The target is the ABC transporter Uup C-terminal domain-containing protein from Rubrobacteraceae.

Target sequence: MEREGPEVRAGKERRMAMAEEIRKLELVRDRLRGVEEIAQTYPEGHDMRTRLDDLHLERVISAVEEELRDLWDRTLHPRGT

Starting nanobody, numbered sequentially along the chain: QVQLVESGGGSVQAGGSLRLSCAASGTTDDIYTVGWFRQAPGKEREGVAALDTDYGSTYYADSVKGRFTVSLDNAKNTVYLQMNSLKPEDTALYYCAASIFSARFWGHEEIYIYWGQGTQVTVSA

The two are predicted to dock like this:
Amino acid sequence: MEREGPEVRAGKERRMAMAEEIRKLELVRDRLRGVEEIAQTYPEGHDMRTRLDDLHLERVISAVEEELRDLWDRTLHPRGT
Amino acid sequence: QVQLVESGGGSVQAGGSLRLSCAASGTTDDIYTVGWFRQAPGKEREGVAALDTDYGSTYYADSVKGRFTVSLDNAKNTVYLQMNSLKPEDTALYYCAASIFSARFWGHEEIYIYWGQGTQVTVSA
Repeated sequence: MEREGPEVRAGKERRMAMAEEIRKLELVRDRLRGVEEIAQTYPEGHDMRTRLDDLHLERVISAVEEELRDLWDRTLHPRGT
Repeated sequence: QVQLVESGGGSVQAGGSLRLSCAASGTTDDIYTVGWFRQAPGKEREGVAALDTDYGSTYYADSVKGRFTVSLDNAKNTVYLQMNSLKPEDTALYYCAASIFSARFWGHEEIYIYWGQGTQVTVSA
């Protein structure tokens, strides 16, 4: 039975949730970058390359990176109060 | 909770080797990064090396690349820092630390929530 107050427990839970979200988003970004790398193994003009390029994965990656930047900024610069 | 105990520090002549150990006890399921830090007299504490426990990736400060190797023994819940070709500049109090975050910012103390008490390494000219 922990002797921590509810505020300390809630803070710990928020940091754990943030760490999990960061891990998930880093995985998503890495997997999408992997798809882009595979797409580049097809020659220009190949049907599959065109289809993959049309998904605009770079936009999804950019959105994920923006969220990751925000989460990491909050992690590295916690402001208690 | 996680408790970290460092060992393996000591005195050695320049060019020598030491292996530091960081034994972890408690619930380590949420630990995703283990890092080694050091603090020399009169200097700020700095990140030396780190290991990502999921992917096994390792990271090193430029000053120790090629000389230090970090590794993990899962069966013993122990992380090692093998230090070769030691220099007097490596003299410091060495700490291991553990984080619930990924190793993206492995050299930043802010991500580490568990710390050992440190083990002294002294390298004579």

All structures and effects on binding here are computed rather than measured.

## Mutant 1: F101Y, S102K

Computed against the starting design, F101Y with S102K in CDR3 is strongly negative for binding. Originally, F101 packs against the target's R15, A19, I22, W72 and T75, and S102 hydrogen-bonds to the target's E26. The mutant has no reliable pose. A hydroxyl may suit this largely nonpolar patch poorly, or lysine may be too long; the paired mutations leave this open.

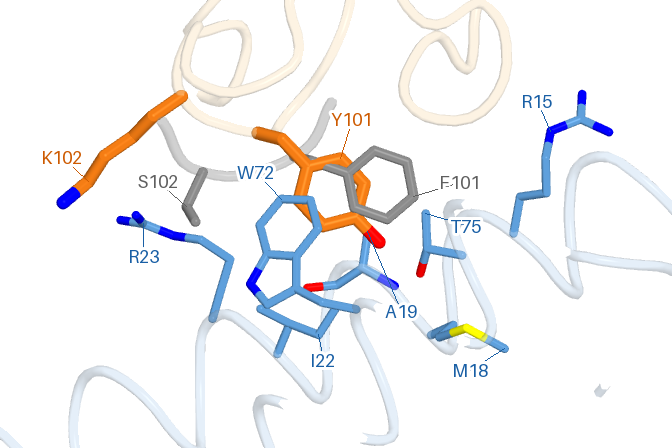
F101Y and S102K near target R15, I22 and W72, with old side chains gray, new ones orange and target residues blue. The close-ups each come from a single predicted structure, whose polar contacts are dashed; a bond that most other predictions lack is treated as absent in the text.

## Mutant 2: Y32E

Through Y32E in CDR1, predicted affinity falls sharply. The tyrosine lies against the target's R23. Glutamate could in principle pair with that arginine, yet no dependable pose emerges, suggesting that the ring's broad surface matters more than opposite charge.

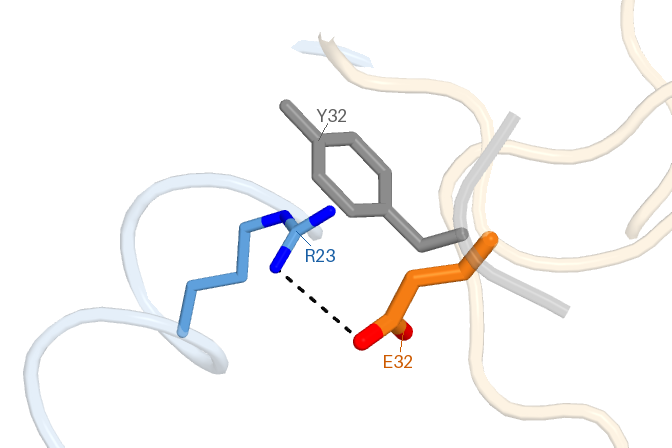
Y32E beside target R23.

## Mutant 3: F101V

Taken on its own, F101V appears to disfavor binding in the model, and the pose becomes uncertain. Valine is hydrophobic but probably too short to span the target's patch from A19 to W72 as phenylalanine does.

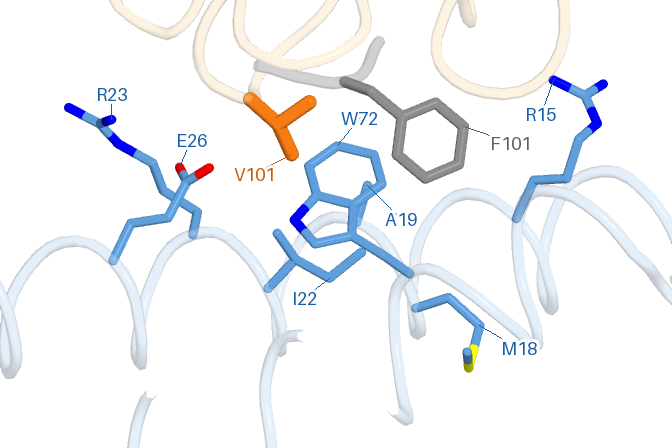
F101V near target A19, I22 and W72.

## Mutant 4: I100F, S102G

Predicted binding for I100F with S102G is higher than for the starting design. F100 keeps isoleucine's contacts with target R15 and M16 and its backbone hydrogen bond to R23, while trading A19 for K12. G102 gives up the bond to target E26 and only grazes W72. Elsewhere, the binder's F101 reaches target M18, and its I113 and Y114 reach K12.

An aromatic ring can lie along the hydrocarbon stems of lysine and arginine, which may help, though glycine could also contribute. This becomes the running best.

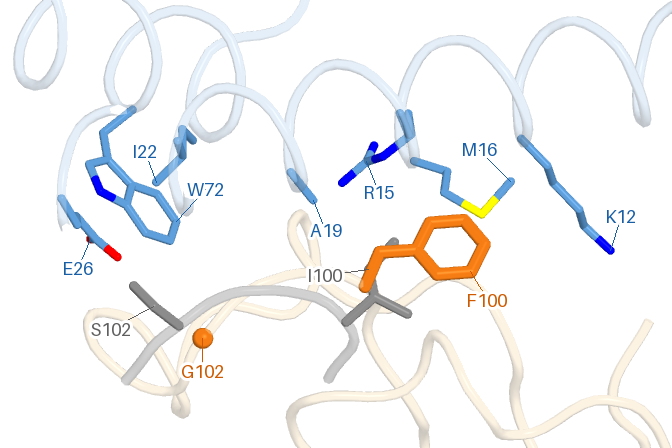
I100F and S102G near target K12, R15, M16 and E26.

## Mutant 5: R104N, F105W

R104N with F105W in CDR3 is expected to lower affinity. N104 still rests on target W72 and adds a hydrogen bond to E26, while W105 covers target W72 and L76 as phenylalanine did. The contacts do not explain the decline.

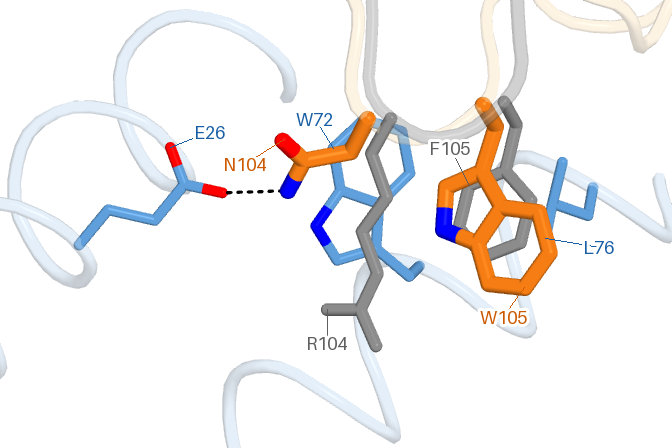
R104N and F105W near target E26, W72 and L76.

## Mutant 6: Y32R, R104K, Y112R

Swapped into the running best, Y32R, R104K and Y112R severely impair predicted binding. Previously Y32 rested on target R23, R104 on W72, and Y112 skimmed R15; now the binder cannot be placed with confidence. Losing the ring at position 32 is again a suspect, as is putting positive charges beside target arginines.

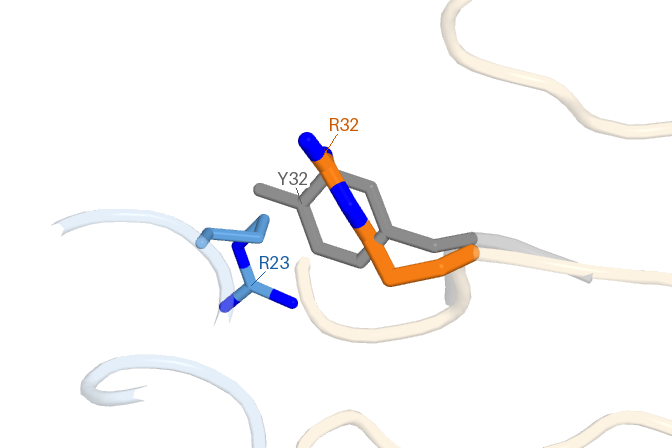
Y32R beside target R23, with the mutant laid onto the earlier design's pose.

## Mutant 7: D30P, G102T, F105Y

Computed against the running best, the combination of D30P, G102T and F105Y is positive for binding. P30 in CDR1 keeps the contact with target M16, and Y105 stays on W72 and L76. Where glycine offered almost nothing, T102 packs against target R23 and E26 and hydrogen-bonds to E26, plausibly because threonine carries both a methyl and a hydroxyl.

The binder's D29 gains a salt bridge and Y114 a hydrogen bond, both to target K12. F100 regains target A19 but loses its bond to R23, and the F101 contact with M18 and I113 contact with K12 lapse. No single mutation can be credited, and all three are carried forward.

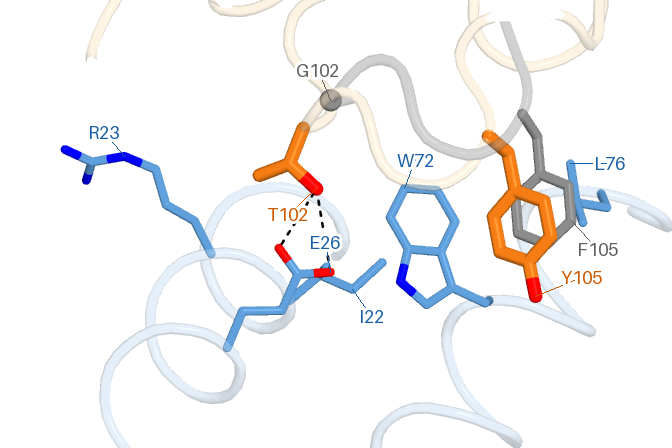
G102T and F105Y near target R23, E26, W72 and L76.

## Mutant 8: E110Q

With E110Q in CDR3, predicted affinity holds about steady. Both residues touch target L76 and make a backbone hydrogen bond to R15, and neither interaction needs a negative charge. The running best keeps E110.

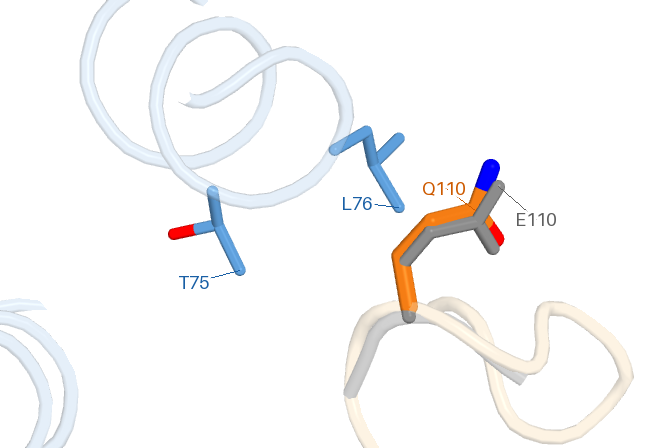
E110Q near target T75 and L76.

## Mutant 9: F101L, E110P, Y114G

Taken together, F101L, E110P and Y114G appear to disfavor binding strongly, with no credible pose predicted. Leucine replaces the flat ring between target A19 and W72, proline constrains a backbone that bonded to target R15, and glycine removes the side chain that bonded to target K12. Any of these could be responsible.

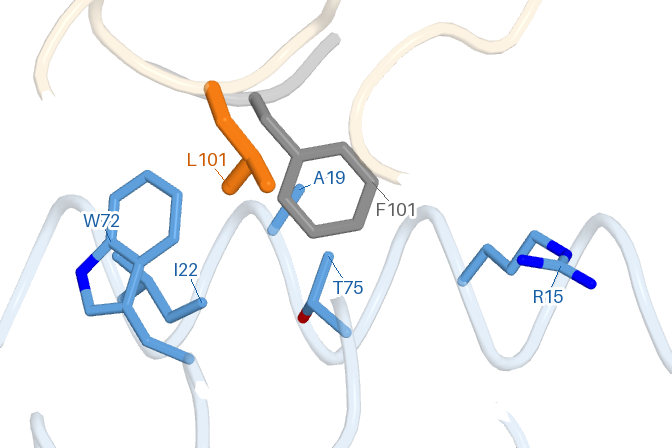
F101L near target R15, A19, I22, W72 and T75.

## Mutant 10: D54W, T102H, Y105I

Modelled binding for D54W, T102H and Y105I seems far weaker than for the running best, and the pose is unresolved. D54 in CDR2 had a salt bridge to target R23, T102 bonded to E26, and Y105 covered W72 and L76. Added bulk at 54 and 102 or the missing ring at 105 may be at fault.

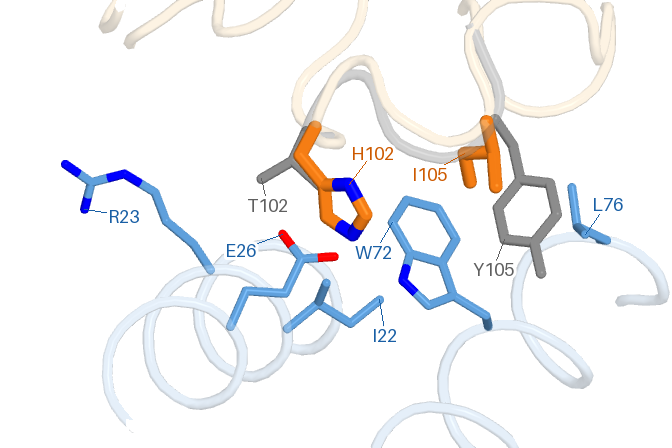
T102H and Y105I near target E26, W72 and L76, with the mutant laid onto the earlier design's pose.

## Mutant 11: I113D

I113D in CDR3 is expected to raise affinity. Isoleucine only brushes target R15, whereas aspartate forms a salt bridge with it, so a side chain that did little now complements a positive charge. That is the likeliest reason for the gain.

The binder's I111 also gains a backbone hydrogen bond to target R15, and D29 moves its salt bridge from K12 to R9. Y114 now packs against target K12 instead of hydrogen-bonding, and F100 leaves A19. This is the new running best.

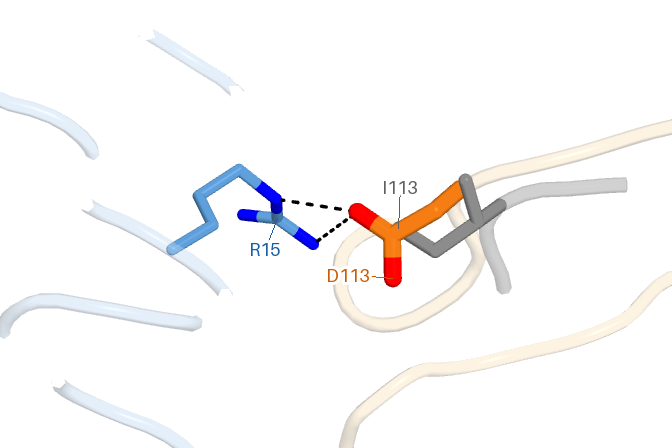
I113D beside target R15.

## Mutant 12: R104S

Swapped into the running best, R104S barely alters predicted binding. Serine keeps the contact with target W72 and adds a hydrogen bond to E26. The binder's D29 leaves target R9 and M16 for K12, and D54 loses its salt bridge to R23. These changes may offset one another or simply matter little. R104 stays.

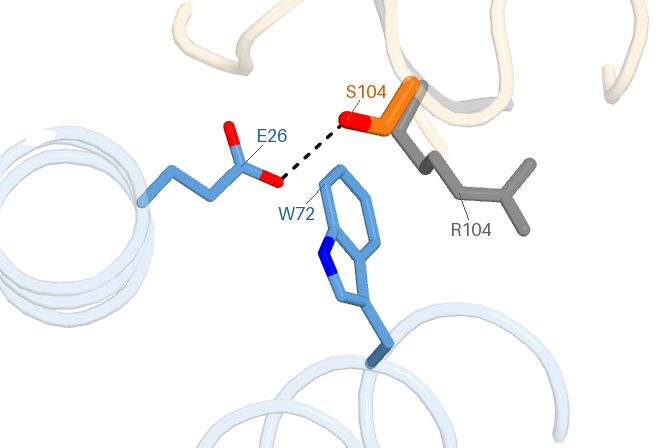
R104S near target E26 and W72.

## Mutant 13: D54R, Y114W

Computed against the running best, D54R with Y114W is negative for binding. R54 trades the salt bridge to target R23 for glancing contact with R23 and E26, and W114 scarcely reaches K12, where tyrosine packed. The binder's D29 loses target R9 and M16, although F100 recovers its backbone bond to R23. Like charges near R23 or looser packing on K12 could account for the drop.

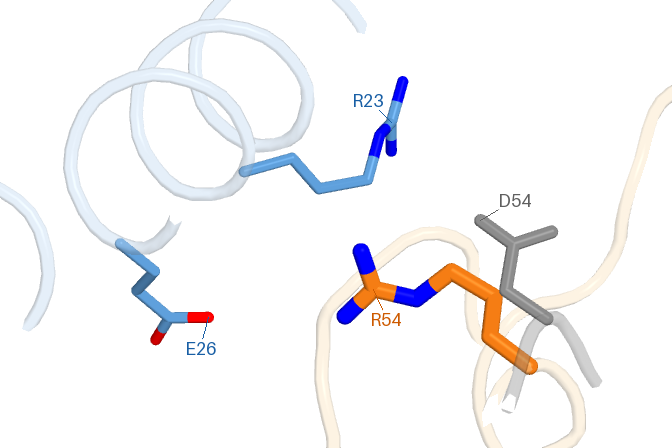
D54R near target R23 and E26.

## Mutant 14: Y55G

Through Y55G in CDR2, predicted affinity stays roughly level. Neither residue makes lasting contact with the target. The neighboring D54 loses its salt bridge to target R23, again suggesting that this pair is dispensable. Y55 is retained.

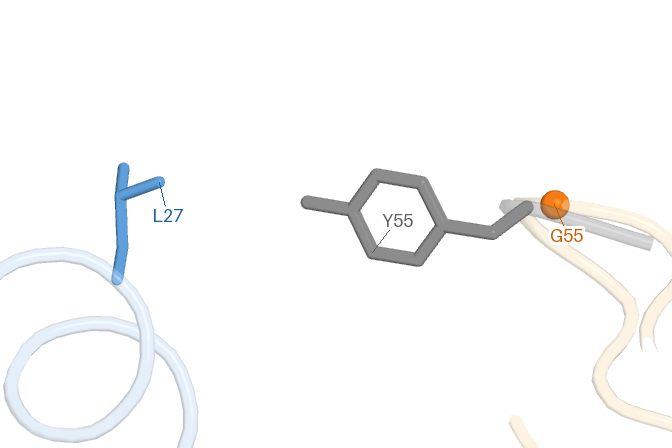
Y55G near target L27.

## Mutant 15: G26M, Y32N, F101W

As a set, G26M, Y32N and F101W appear to disfavor binding heavily in the model, which finds no convincing pose. G26 in CDR1 had no stable target contact. Asparagine removes the ring from target R23, and tryptophan may overfill the site around target I22 and W72. Their effects cannot be separated, but every replacement tried at 32 or 101 has come with an uncertain pose.

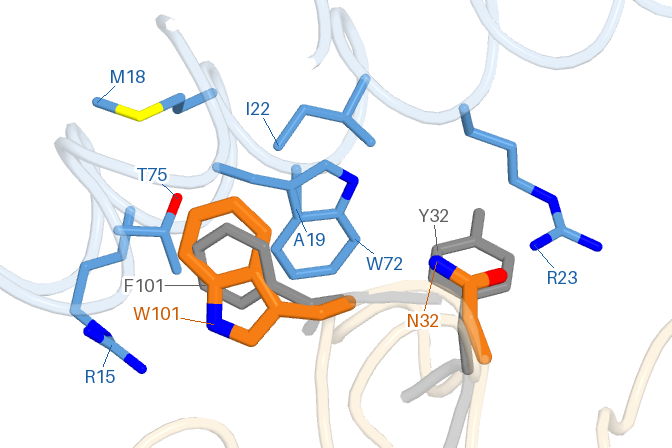
Y32N and F101W near target R23, I22 and W72.

## Mutant 16: D54Y, Y55A, Y105R

Predicted binding for D54Y, Y55A and Y105R is lower than for the running best. Y54 loses the link to target R23, and position 55 still makes no lasting contact. R105 stays against target W72 and L76, though a charged chain may suit them less than a ring.

The binder's D29 loses target R9 and M16, while F100 and Y114 gain hydrogen bonds to R23 and K12, respectively. No single cause stands out.

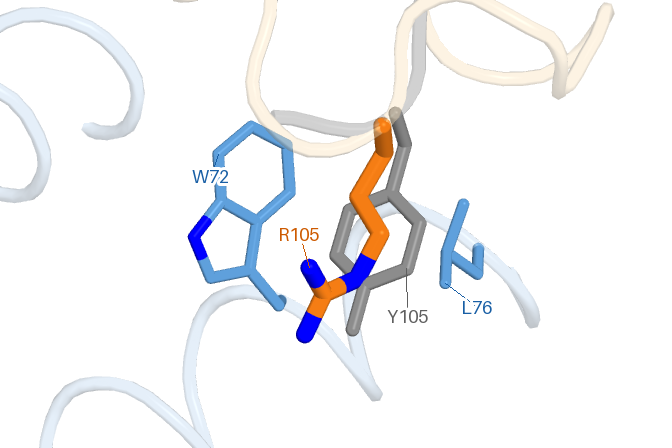
Y105R against target W72 and L76.

## Mutant 17: T102H, Y112Q

T102H with Y112Q in CDR3 is expected to lower affinity. Histidine keeps the packing and hydrogen bond with target E26 but exchanges R23 for W72. Q112, like tyrosine, only skims target R15. The binder's I111 gains contact with target T75, and D113 a backbone hydrogen bond to K12. More contacts need not mean a better fit: histidine may be too bulky here, although Y112Q could share the cost.

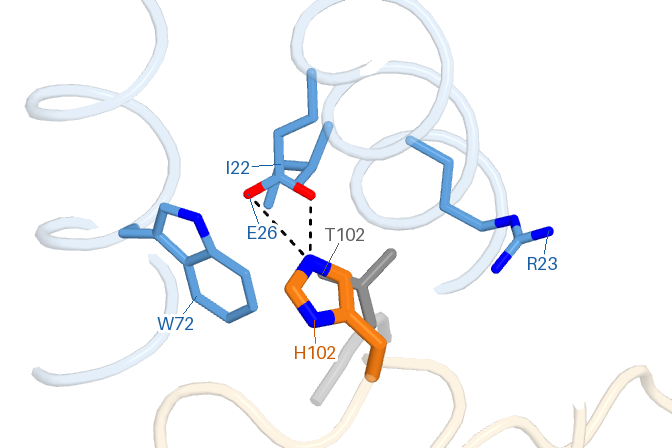
T102H near target I22, R23, E26 and W72.

## What the target wants

The overall best is mutant 11, which differs from the start by D30P, I100F, S102T, F105Y and I113D. It has a confidently modelled interface and is predicted to bind far better than the starting design.

Final sequence: QVQLVESGGGSVQAGGSLRLSCAASGTTDPIYTVGWFRQAPGKEREGVAALDTDYGSTYYADSVKGRFTVSLDNAKNTVYLQMNSLKPEDTALYYCAASFFTARYWGHEEIYDYWGQGTQVTVSA

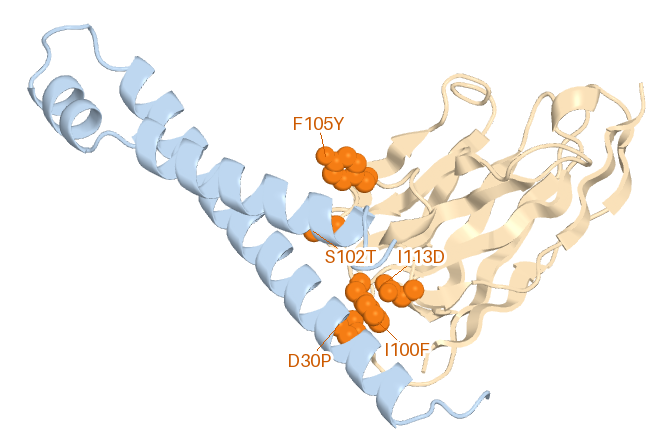
The final complex, with the target pale blue, the binder pale orange and side chains that differ from the start as orange spheres.

The predictions favor an aromatic CDR3 core laid across the target's helices. Binder position 101 suits phenylalanine, contacting target R15, M18, A19, I22, W72 and T75. The best design also places F100 on target K12, R15 and M16, Y105 on W72 and L76, and the small, polar T102 at E26, although these three arrived alongside other mutations. In CDR1, the predictions favor keeping tyrosine at 32 against target R23.

Around that core, aspartate at binder position 113, paired with target R15, is the one gain traced to a single mutation. The salt bridges from binder D29 and D54 seem less important, and positions 55, 104 and 110 tolerate glycine, serine and glutamine, respectively.

The predictions argue against replacing the binder's F101 or Y32, even when a new charge looks complementary. More tentatively, they discourage large side chains at 102, nonaromatic ones at 105, and added positive charge facing the target's R15 or R23.